# Side-chain recognition between a minibinder and a hemerythrin-like protein

The target is a bacterial hemerythrin-like domain-containing protein: MAELSFVSLLDIHKVLKELFLQHQESLLDGDLTRGAERLEEFERNLLRHIRDEEDLLLPVYVRAGAIPGGPPVLFTGEHKRMQELLAGFKQTLSSLAQTPDGRKRGILWLLDRQATFKNLMEHHDLREANILYPALDRVTSEAERREILGRCGPGSR

The starting design is an 85-residue minibinder: MKEKISKEELFSLIMKVVRKYGYEELFSEEVAKELVEWIFKFAGGYDIDEIMKVVEEMRRSFSDPYLRKFFERLLKKLEKFKKEE

In silico complex, binder last:
């Protein structure tokens, strides 16, 4: 609409970061039910974003040829790892909900584990901002960008 | 000085960097193998100087310090590997 650059997809990254923080705030409150609900919302948004990138963006990114930023598998590998870590967080939350004593230590453990996930996300987001999205801008016309970006976003699948 | 490096040797150097500096969340063994194939594709062969040129080009392309440092560390491993023997 207003922006004809793939960099505009960084707005989705801001939403994802906020959703994950809301999940972590629920954990700090000791509210594991809300924590699980917030993690499910985060996951839905992350999976939608991943699907758009893998189905719509990465095939176009390959057009760059000798891409100095490395193979597409660096992105899809990160996506797979994020999903694996999320599955682990969901499993840990389920276990903590059934363990009244020791819950604070379990939450601390989970938050420590999540630091790794947040680092992975931060690195991933920086590569998208600095490598993927600019490369897509360089190898597409404005008409192509309008078409692809019009297909990205909430509710597309 | 070594003139060539095999895919297996490059994979080993990558995994040493991964384990020593904590890059496991980005560089699984699967991802590292794909990176090896990518590097050899653009180097066009087993010539270690060509391999190092590709790795340096990748390092320069990243504005992200995390990946730039990974490839910097890999280049240092390659320099040491070349000078062995």
């Amino acid at each position: 609409m207003a922006e004809l650059s793939f960099v505009s997809l960084l707005d989705i990254h801001k939403v994802l970061k906020e959703l994950f923080l809301q999940h972590q705030e629920s954990l700090l409150d000791g509210d594991l039910t809300r924590g699980a609900e917030r993690l499910e919302e985060f996951e839905r948004n992350l999976l939608r974003h991943i699907r758009d990138e893998e189905d719509l963006l990465l095939p176009v990114y390959v057009r760059a040829g000798a891409i100095p930023g490395g193979p597409p598998v660096l992105f899809t590998g990160e996506h797979k790892r994020m999903q694996e870590l999320l599955a682990g967080f969901k499993q840990t939350l389920s276990s903590l909900a059934q363990t009244p004593d020791g819950r604070k230590r379990g939450i601390l453990w989970l938050l420590d584990r999540q630091a790794t996930f947040k680092n992975l996300m931060e690195h991933h987001d920086l590569r998208e901002a600095n490598i993927l999205y600019p490369a897509l801008d360089r190898v597409t016309s404005e008409a192509e960008r309008r078409e692809i970006l019009g297909r990205c976003g909430p509710g597309s699948r | 000085m070594k003139e060539k490096i095999s895919k297996e040797e490059l994979f080993s150097l990558i995994m040493k960097v991964v384990r020593k500096y904590g890059y496991e969340e980005l560089f699984s063994e699967e991802v590292a193998k794909e990176l090896v194939e990518w590097i050899f594709k653009f180097a066009g062969g087993y010539d270690i100087d060509e391999i190092m040129k590709v790795v340096e080009e990748m390092r320069r392309s990243f504005s992200d310090p995390y990946l730039r440092k990974f490839f910097e560390r890999l280049l240092k491993k390659l320099e040491k590997f070349k000078k062995e023997e």

The site on the target comprises a loop rich in glycine and proline (Ala66 to Pro71), the helix that follows it (Pro72 to Arg81), and a second helical stretch around His123 and Arg127. The binder lays Trp38 and Phe42 of its second helix against the loop, sets Phe27 and Glu34 against the adjoining helix, and reaches the second stretch with residues 62 to 67.

All structures and binding effects here are computed, not measured. Each step makes replacements in the current lead, the best binder design so far.

## The Leu74 helix and the binder's loops

Swapping in Phe27Asn + Glu34Lys is predicted to leave a weaker binder. In the starting design, Phe27 rests on the target's Leu74 and Glu34 on its Val73. The variant cannot be placed reliably, so its contacts are unknown, but a small polar asparagine is plausibly poor cover for leucine.

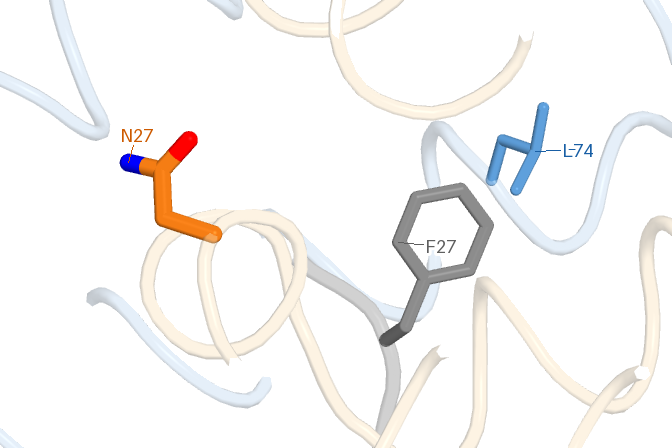
Phe27Asn near target Leu74, overlaid on the lead's pose, with the old side chain gray, the new one orange and the target blue. Dashes in these pictures mark polar contacts in a single prediction; the description keeps to bonds found in a majority of the models.

The predicted affinity conferred by Glu34Met + Phe62Val trails that of the current lead. Phe62, in a binder loop, lies against the target's Gly69 and Ile131. Valine may be too short to fill that space, though no dependable model of the complex emerges and the Val73 partner changes too.

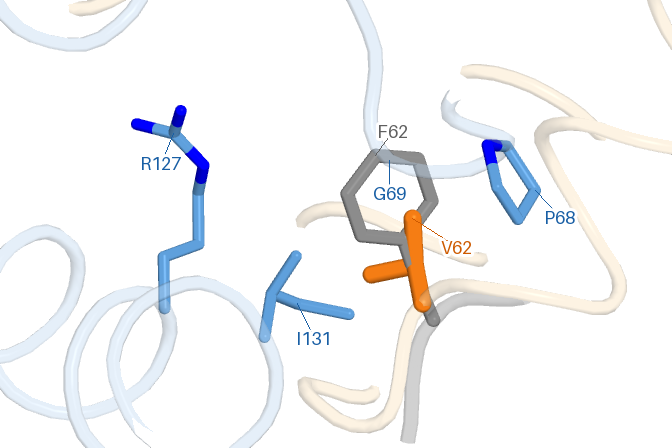
Phe62Val, overlaid on the lead's pose, among target Pro68, Gly69, Arg127 and Ile131.

Glu25Ala + Phe27Ala + Phe62Thr is computed to be an affinity-reducing change. It removes the carboxylate that pairs with target Arg81, along with the rings covering target Leu74 and Ile131. The variant's position is uncertain, and any of these losses could contribute.

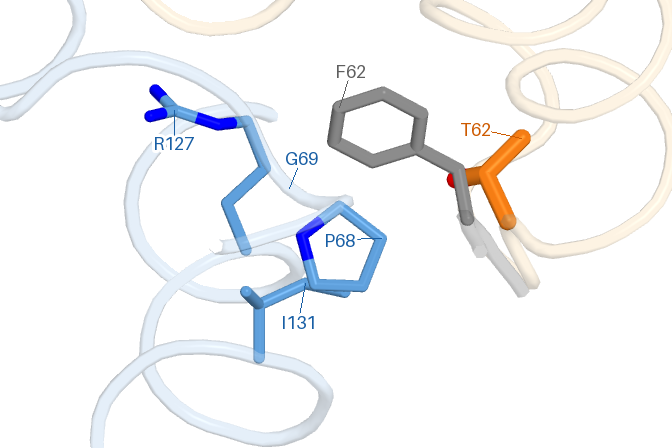
Phe62Thr, overlaid on the lead's pose, beside target Gly69 and Ile131.

Modelled binding after Glu25Lys + Glu34Ser + Leu67Ile is reduced. Lysine puts a positive charge where glutamate formed a salt bridge with target Arg81, so repulsion is a reasonable suspect. The side chains meeting target Val73 and Arg127 also change, and no trustworthy arrangement is found. The starting design remains the lead.

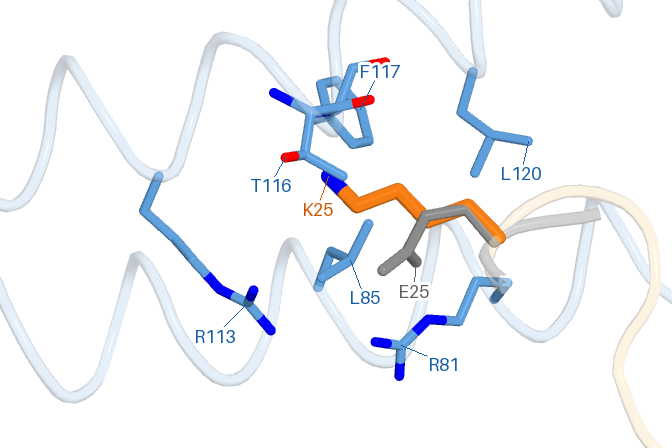
Glu25Lys, overlaid on the lead's pose, near target Arg81, Arg113 and Thr116.

## The proline-rich loop and its neighbours

Predicted binding strength for Trp38Phe + Phe62Met + Ser63Val is far higher than for the current lead. Trp38 lay on target Gly70, Pro71 and Pro72; the smaller Phe38 keeps these prolines and trades the glycine for Ala66 and Pro68. Met62 stays on target Gly69 and turns from Ile131 to Leu74. Val63 exchanges serine's hydrogen bond to target Asn130 for packing against Leu126 and Arg127.

Elsewhere, binder Phe42 and Met58 gain contact with target Pro68 and Pro71, respectively, and binder Asp64 swaps a hydrogen bond to His123 for a salt bridge with Arg127. Binder Ser61 loses its hydrogen bond to the Pro68 backbone, and Tyr66 leaves target His123. A better nonpolar fit probably helps, although no replacement can be credited alone. All three are carried forward.

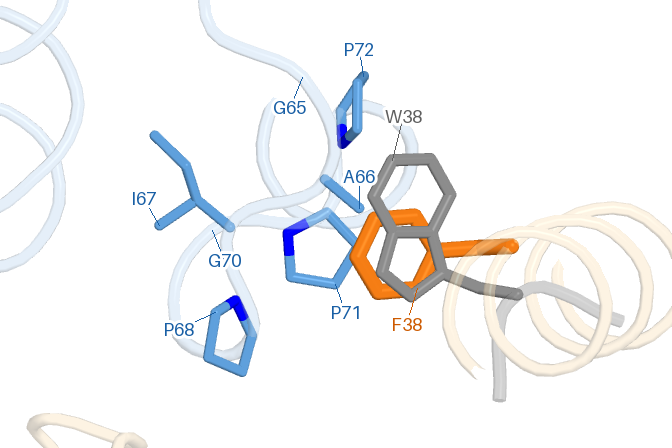
Trp38Phe against target Ala66, Pro68, Gly70, Pro71 and Pro72.

Introducing Phe38Tyr + Met58Val + Leu67Thr is expected to leave a much weaker binder. Of the target residues under Phe38, tyrosine retains only Pro71. Val58, in the binder's third helix, merely grazes target Pro68, where methionine covered Pro68 and Pro71. Thr67, in the fourth helix, nearly loses leucine's contact with target Leu74. This thinner packing likely explains the decline.

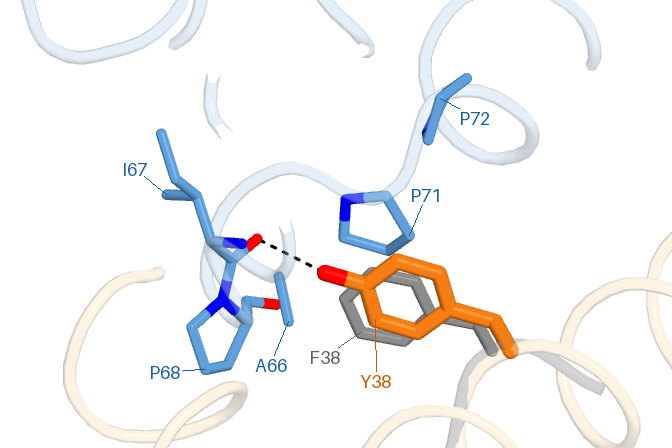
Phe38Tyr beside target Ala66, Pro68, Pro71 and Pro72.

The computed affinity of Val31Lys + Met58Phe falls far behind that of the current lead. Lys31 still meets target Val73, but Phe58 lies on target Pro71 and Leu74 instead of Pro68 and Pro71. The binder shifts, making some new contacts while its Glu25 loses the salt bridge to Arg81. Either the bulky ring or a charge beside valine could be responsible.

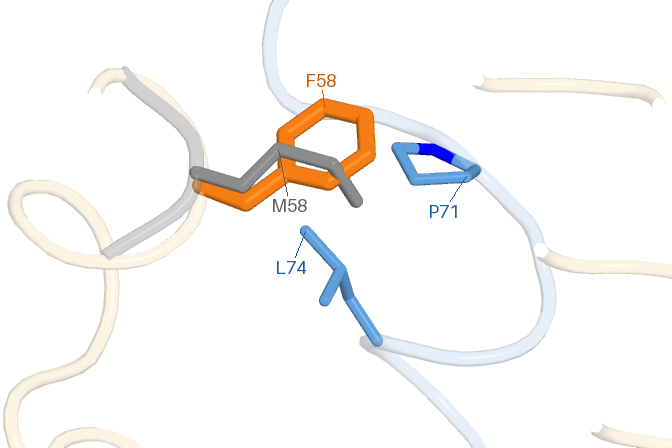
Met58Phe near target Pro71 and Leu74, with the old binder overlaid on the new pose.

## From Arg81 back to the prolines

Leu26Ser + Glu34Leu is predicted to be a strongly affinity-reducing change. In the lead, Leu26 leans on target Gly77 and Glu78, and Glu34 on target Val73. Serine offers less packing surface, whereas leucine would seem a suitable partner for valine. Without a reliable bound structure, the cause stays open.

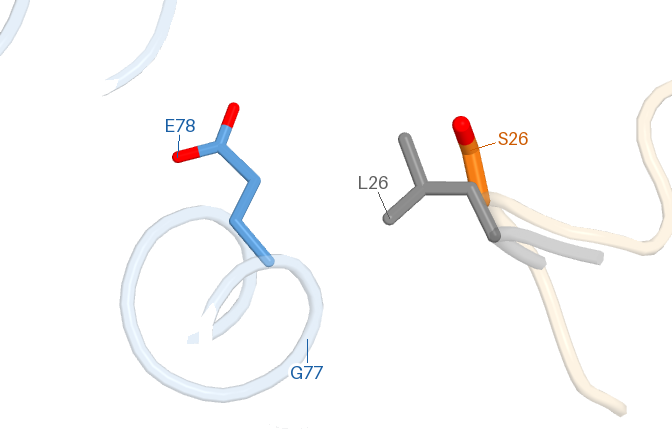
Leu26Ser, overlaid on the lead's pose, beside target Gly77 and Glu78.

Binding after Glu25Gln + Glu34Gln + Glu57Ile is greatly reduced in the prediction, and the binder finds no convincing position. These glutamates meet target Arg81, Val73 and Pro68, respectively. Glutamine preserves their shape but cannot form a salt bridge, so lost negative charge may matter.

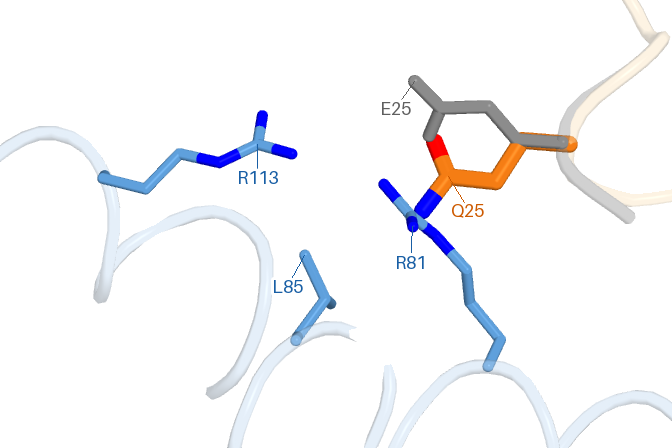
Glu25Gln, overlaid on the lead's pose, near target Arg81, Leu85 and Arg113.

Modelled binding strength for Leu35Met + Phe38Met is far lower than for the current lead. Leu35 only brushes target Pro71 and Val73, while Phe38 spreads across the proline-rich loop. The new contacts are uncertain, but aromatic faces pack well on proline rings, and a flexible methionine may be a poor substitute.

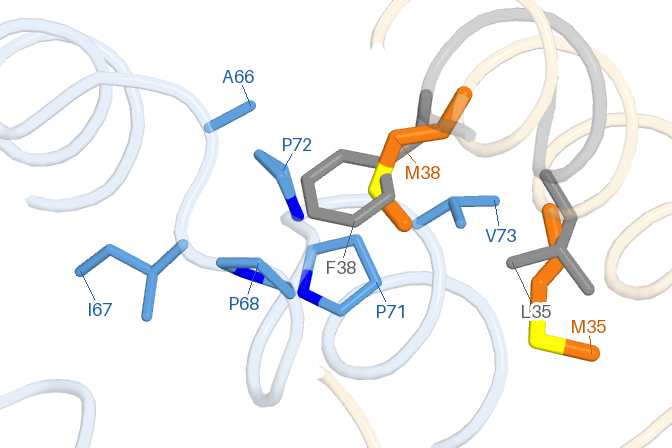
Leu35Met + Phe38Met near target Pro68, Pro71, Pro72 and Val73.

## The Arg127 helix and the edges of the site

Swapping in Glu57Arg + Val63Ile is predicted to weaken the binder greatly. Arg57 scarcely reaches target Pro68, on which glutamate rested. Ile63 touches target Asn130 instead of Leu126 and Arg127, while binder Asp64 loses its salt bridge and Phe38 its contact with target Pro72. The larger isoleucine may displace the binder's loop, though the charge reversal could also contribute.

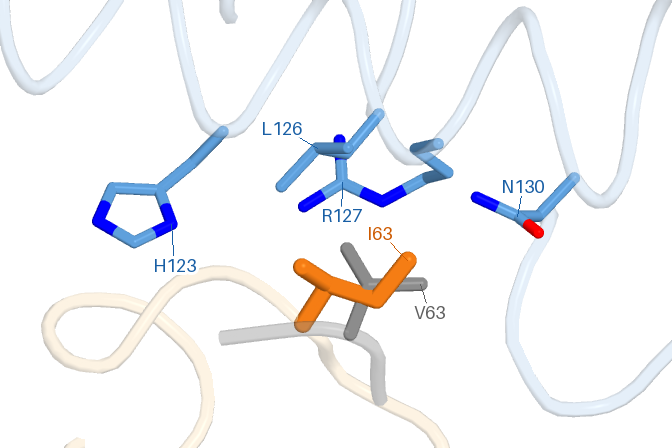
Val63Ile among target His123, Leu126, Arg127 and Asn130.

The expected affinity conferred by Glu25Trp + Leu35Met + Phe42Trp roughly equals that of the current lead, which is retained. Trp25 gives up the salt bridge but lies against target Arg81 and Leu120. Met35 turns a glancing contact into packing on target Pro71, Val73 and Leu74. Trp42 meets target Ala66 and Pro68 as before, while binder Phe38 loses Pro68. Gains and losses may cancel.

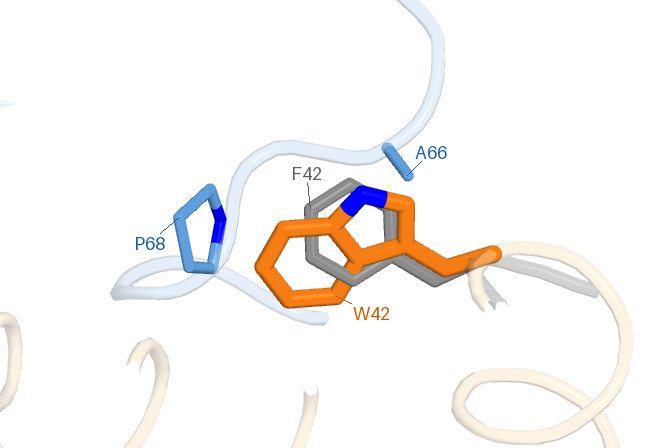
Phe42Trp beside target Ala66 and Pro68.

Leu26Glu + Glu34Leu + Met58Phe is a sharply affinity-reducing change by computation. Glutamate brings a like charge to where leucine touched target Glu78, and a rigid ring replaces the methionine on target Pro68 and Pro71. Both are plausible liabilities, but the Val73 partner also changes and the bound arrangement is unresolved.

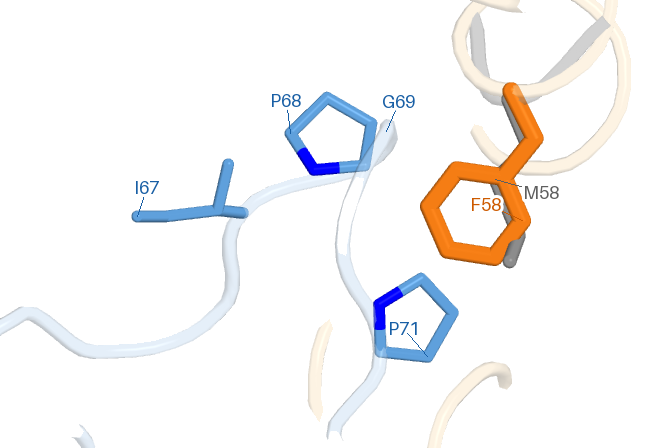
Met58Phe, overlaid on the lead's pose, near target Pro68, Gly69 and Pro71.

Predicted binding after Leu26Gln + Met62Trp + Asp64Trp is much reduced, with no credible placement on the target. In the lead, Met62 fits against target Gly69 and Leu74, and Asp64 touches target His123 and pairs with Arg127. The tryptophans remove that charge and may crowd the loop, while Gln26 makes the partner of target Gly77 and Glu78 polar.

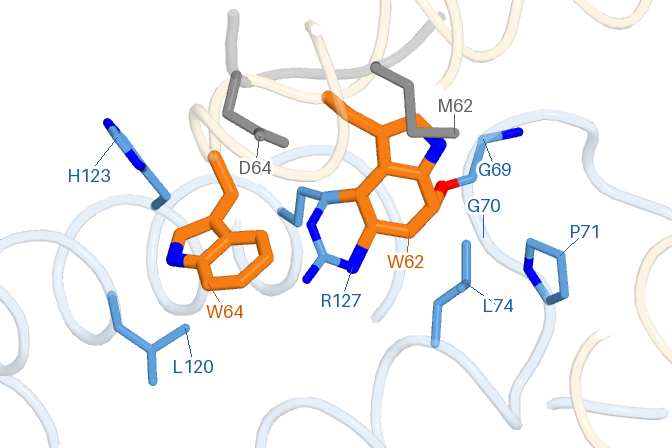
Met62Trp + Asp64Trp among target Gly69, Leu74, His123 and Arg127.

## Around Val73 and Leu74

Computed binding strength for Val31Met + Glu34Met lies far below that of the current lead. Both positions keep their contact with target Val73. Met31 also reaches target Gly77, which binder Leu26 relinquishes, and binder Glu25 adds a backbone hydrogen bond to Arg81. These modest changes do not explain so large a decline.

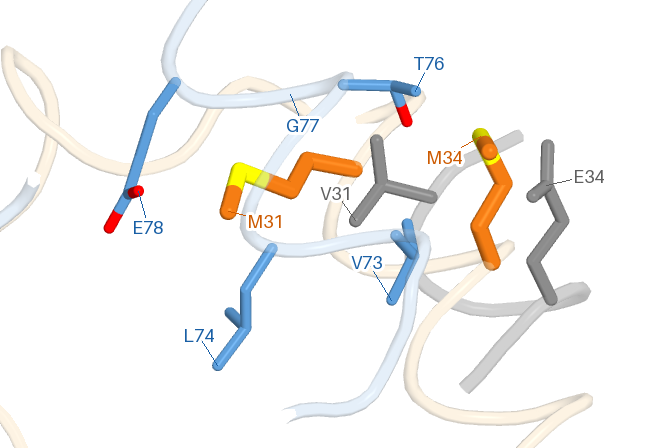
Val31Met + Glu34Met beside target Val73, Leu74 and Gly77.

Introducing Glu30Lys + Phe38Thr + Leu67Phe is expected to leave a far weaker binder. Glu30 sits just within reach of target Lys80, which lysine could repel. Threonine removes the ring from the target's prolines, and phenylalanine enlarges the side chain on target Leu74. The modelled complex is too uncertain to distinguish these effects.

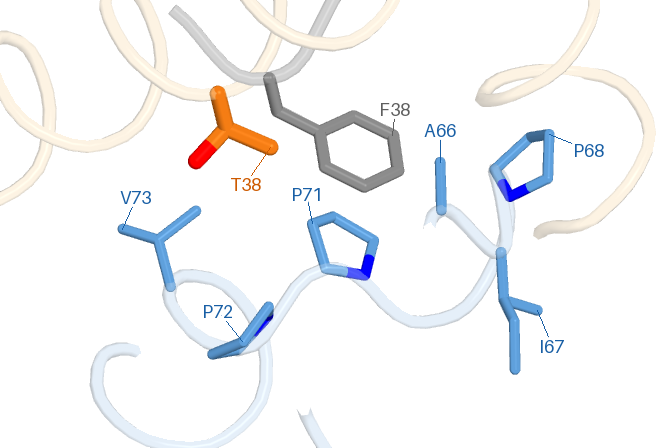
Phe38Thr, overlaid on the lead's pose, near target Ala66, Pro68, Pro71 and Pro72.

The predicted affinity conferred by Phe42Leu + Leu67His exceeds that of the current lead. Leu42 preserves the contacts with target Ala66 and Pro68. His67 remains on target Leu74 and adds a hydrogen bond to Arg127, which a leucine side chain cannot make. That bond may outweigh the contacts lost by binder Leu26 with Gly77 and Met58 with Pro71, although neither replacement is tested alone. Both are kept.

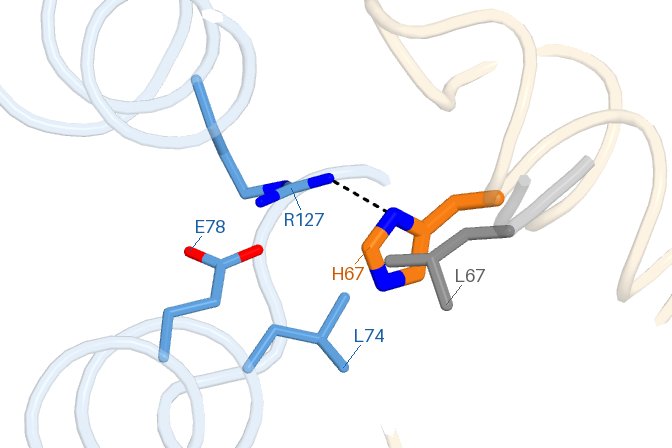
Leu67His among target Leu74, Glu78 and Arg127.

## The interface as a whole

The best design carries Trp38Phe + Phe42Leu + Phe62Met + Ser63Val + Leu67His and is predicted to bind far better than the start, through a confidently modelled interface.

Its sequence is: MKEKISKEELFSLIMKVVRKYGYEELFSEEVAKELVEFIFKLAGGYDIDEIMKVVEEMRRSMVDPYHRKFFERLLKKLEKFKKEE

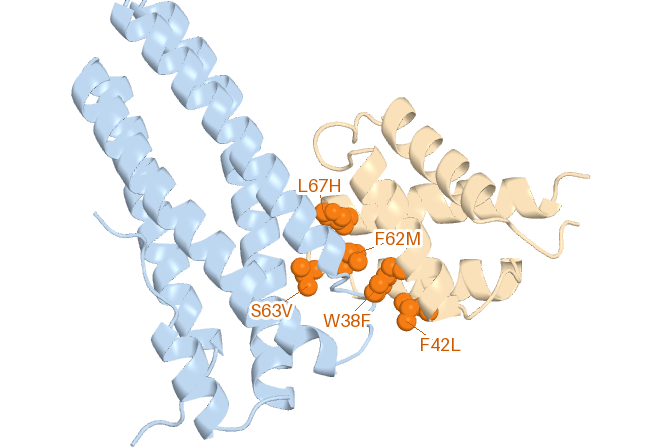
The final complex, with the target pale blue, the binder pale orange and the side chains that differ from the start as orange spheres.

Over the target's proline-rich loop, the predictions favor nonpolar side chains of moderate size: phenylalanine at binder position 38, supported by Leu42 and Met58. Position 42 appears accommodating, since leucine, phenylalanine and tryptophan reach the same partners. Target Leu74 is covered by the binder's Phe27, flexible Met62 and His67. Around target Arg127, the preferred binder residues combine packing with polarity: compact Val63, acidic Asp64 and hydrogen-bonding His67.

At the basic edge, binder Glu25 and Glu30 complement target Arg81 and Lys80, although tryptophan at 25 is tolerated in one combination. Binder Val31 and Glu34 rest on target Val73, and every variant replacing either fares worse.

The predictions disfavor combinations that put lysine opposite these basic residues, strip the ring from binder position 27 or 38, make Leu26 polar, shorten position 62, or add bulk to Met58, Met62, Val63 or Asp64. Because every step changes several residues together, each positional preference remains an inference.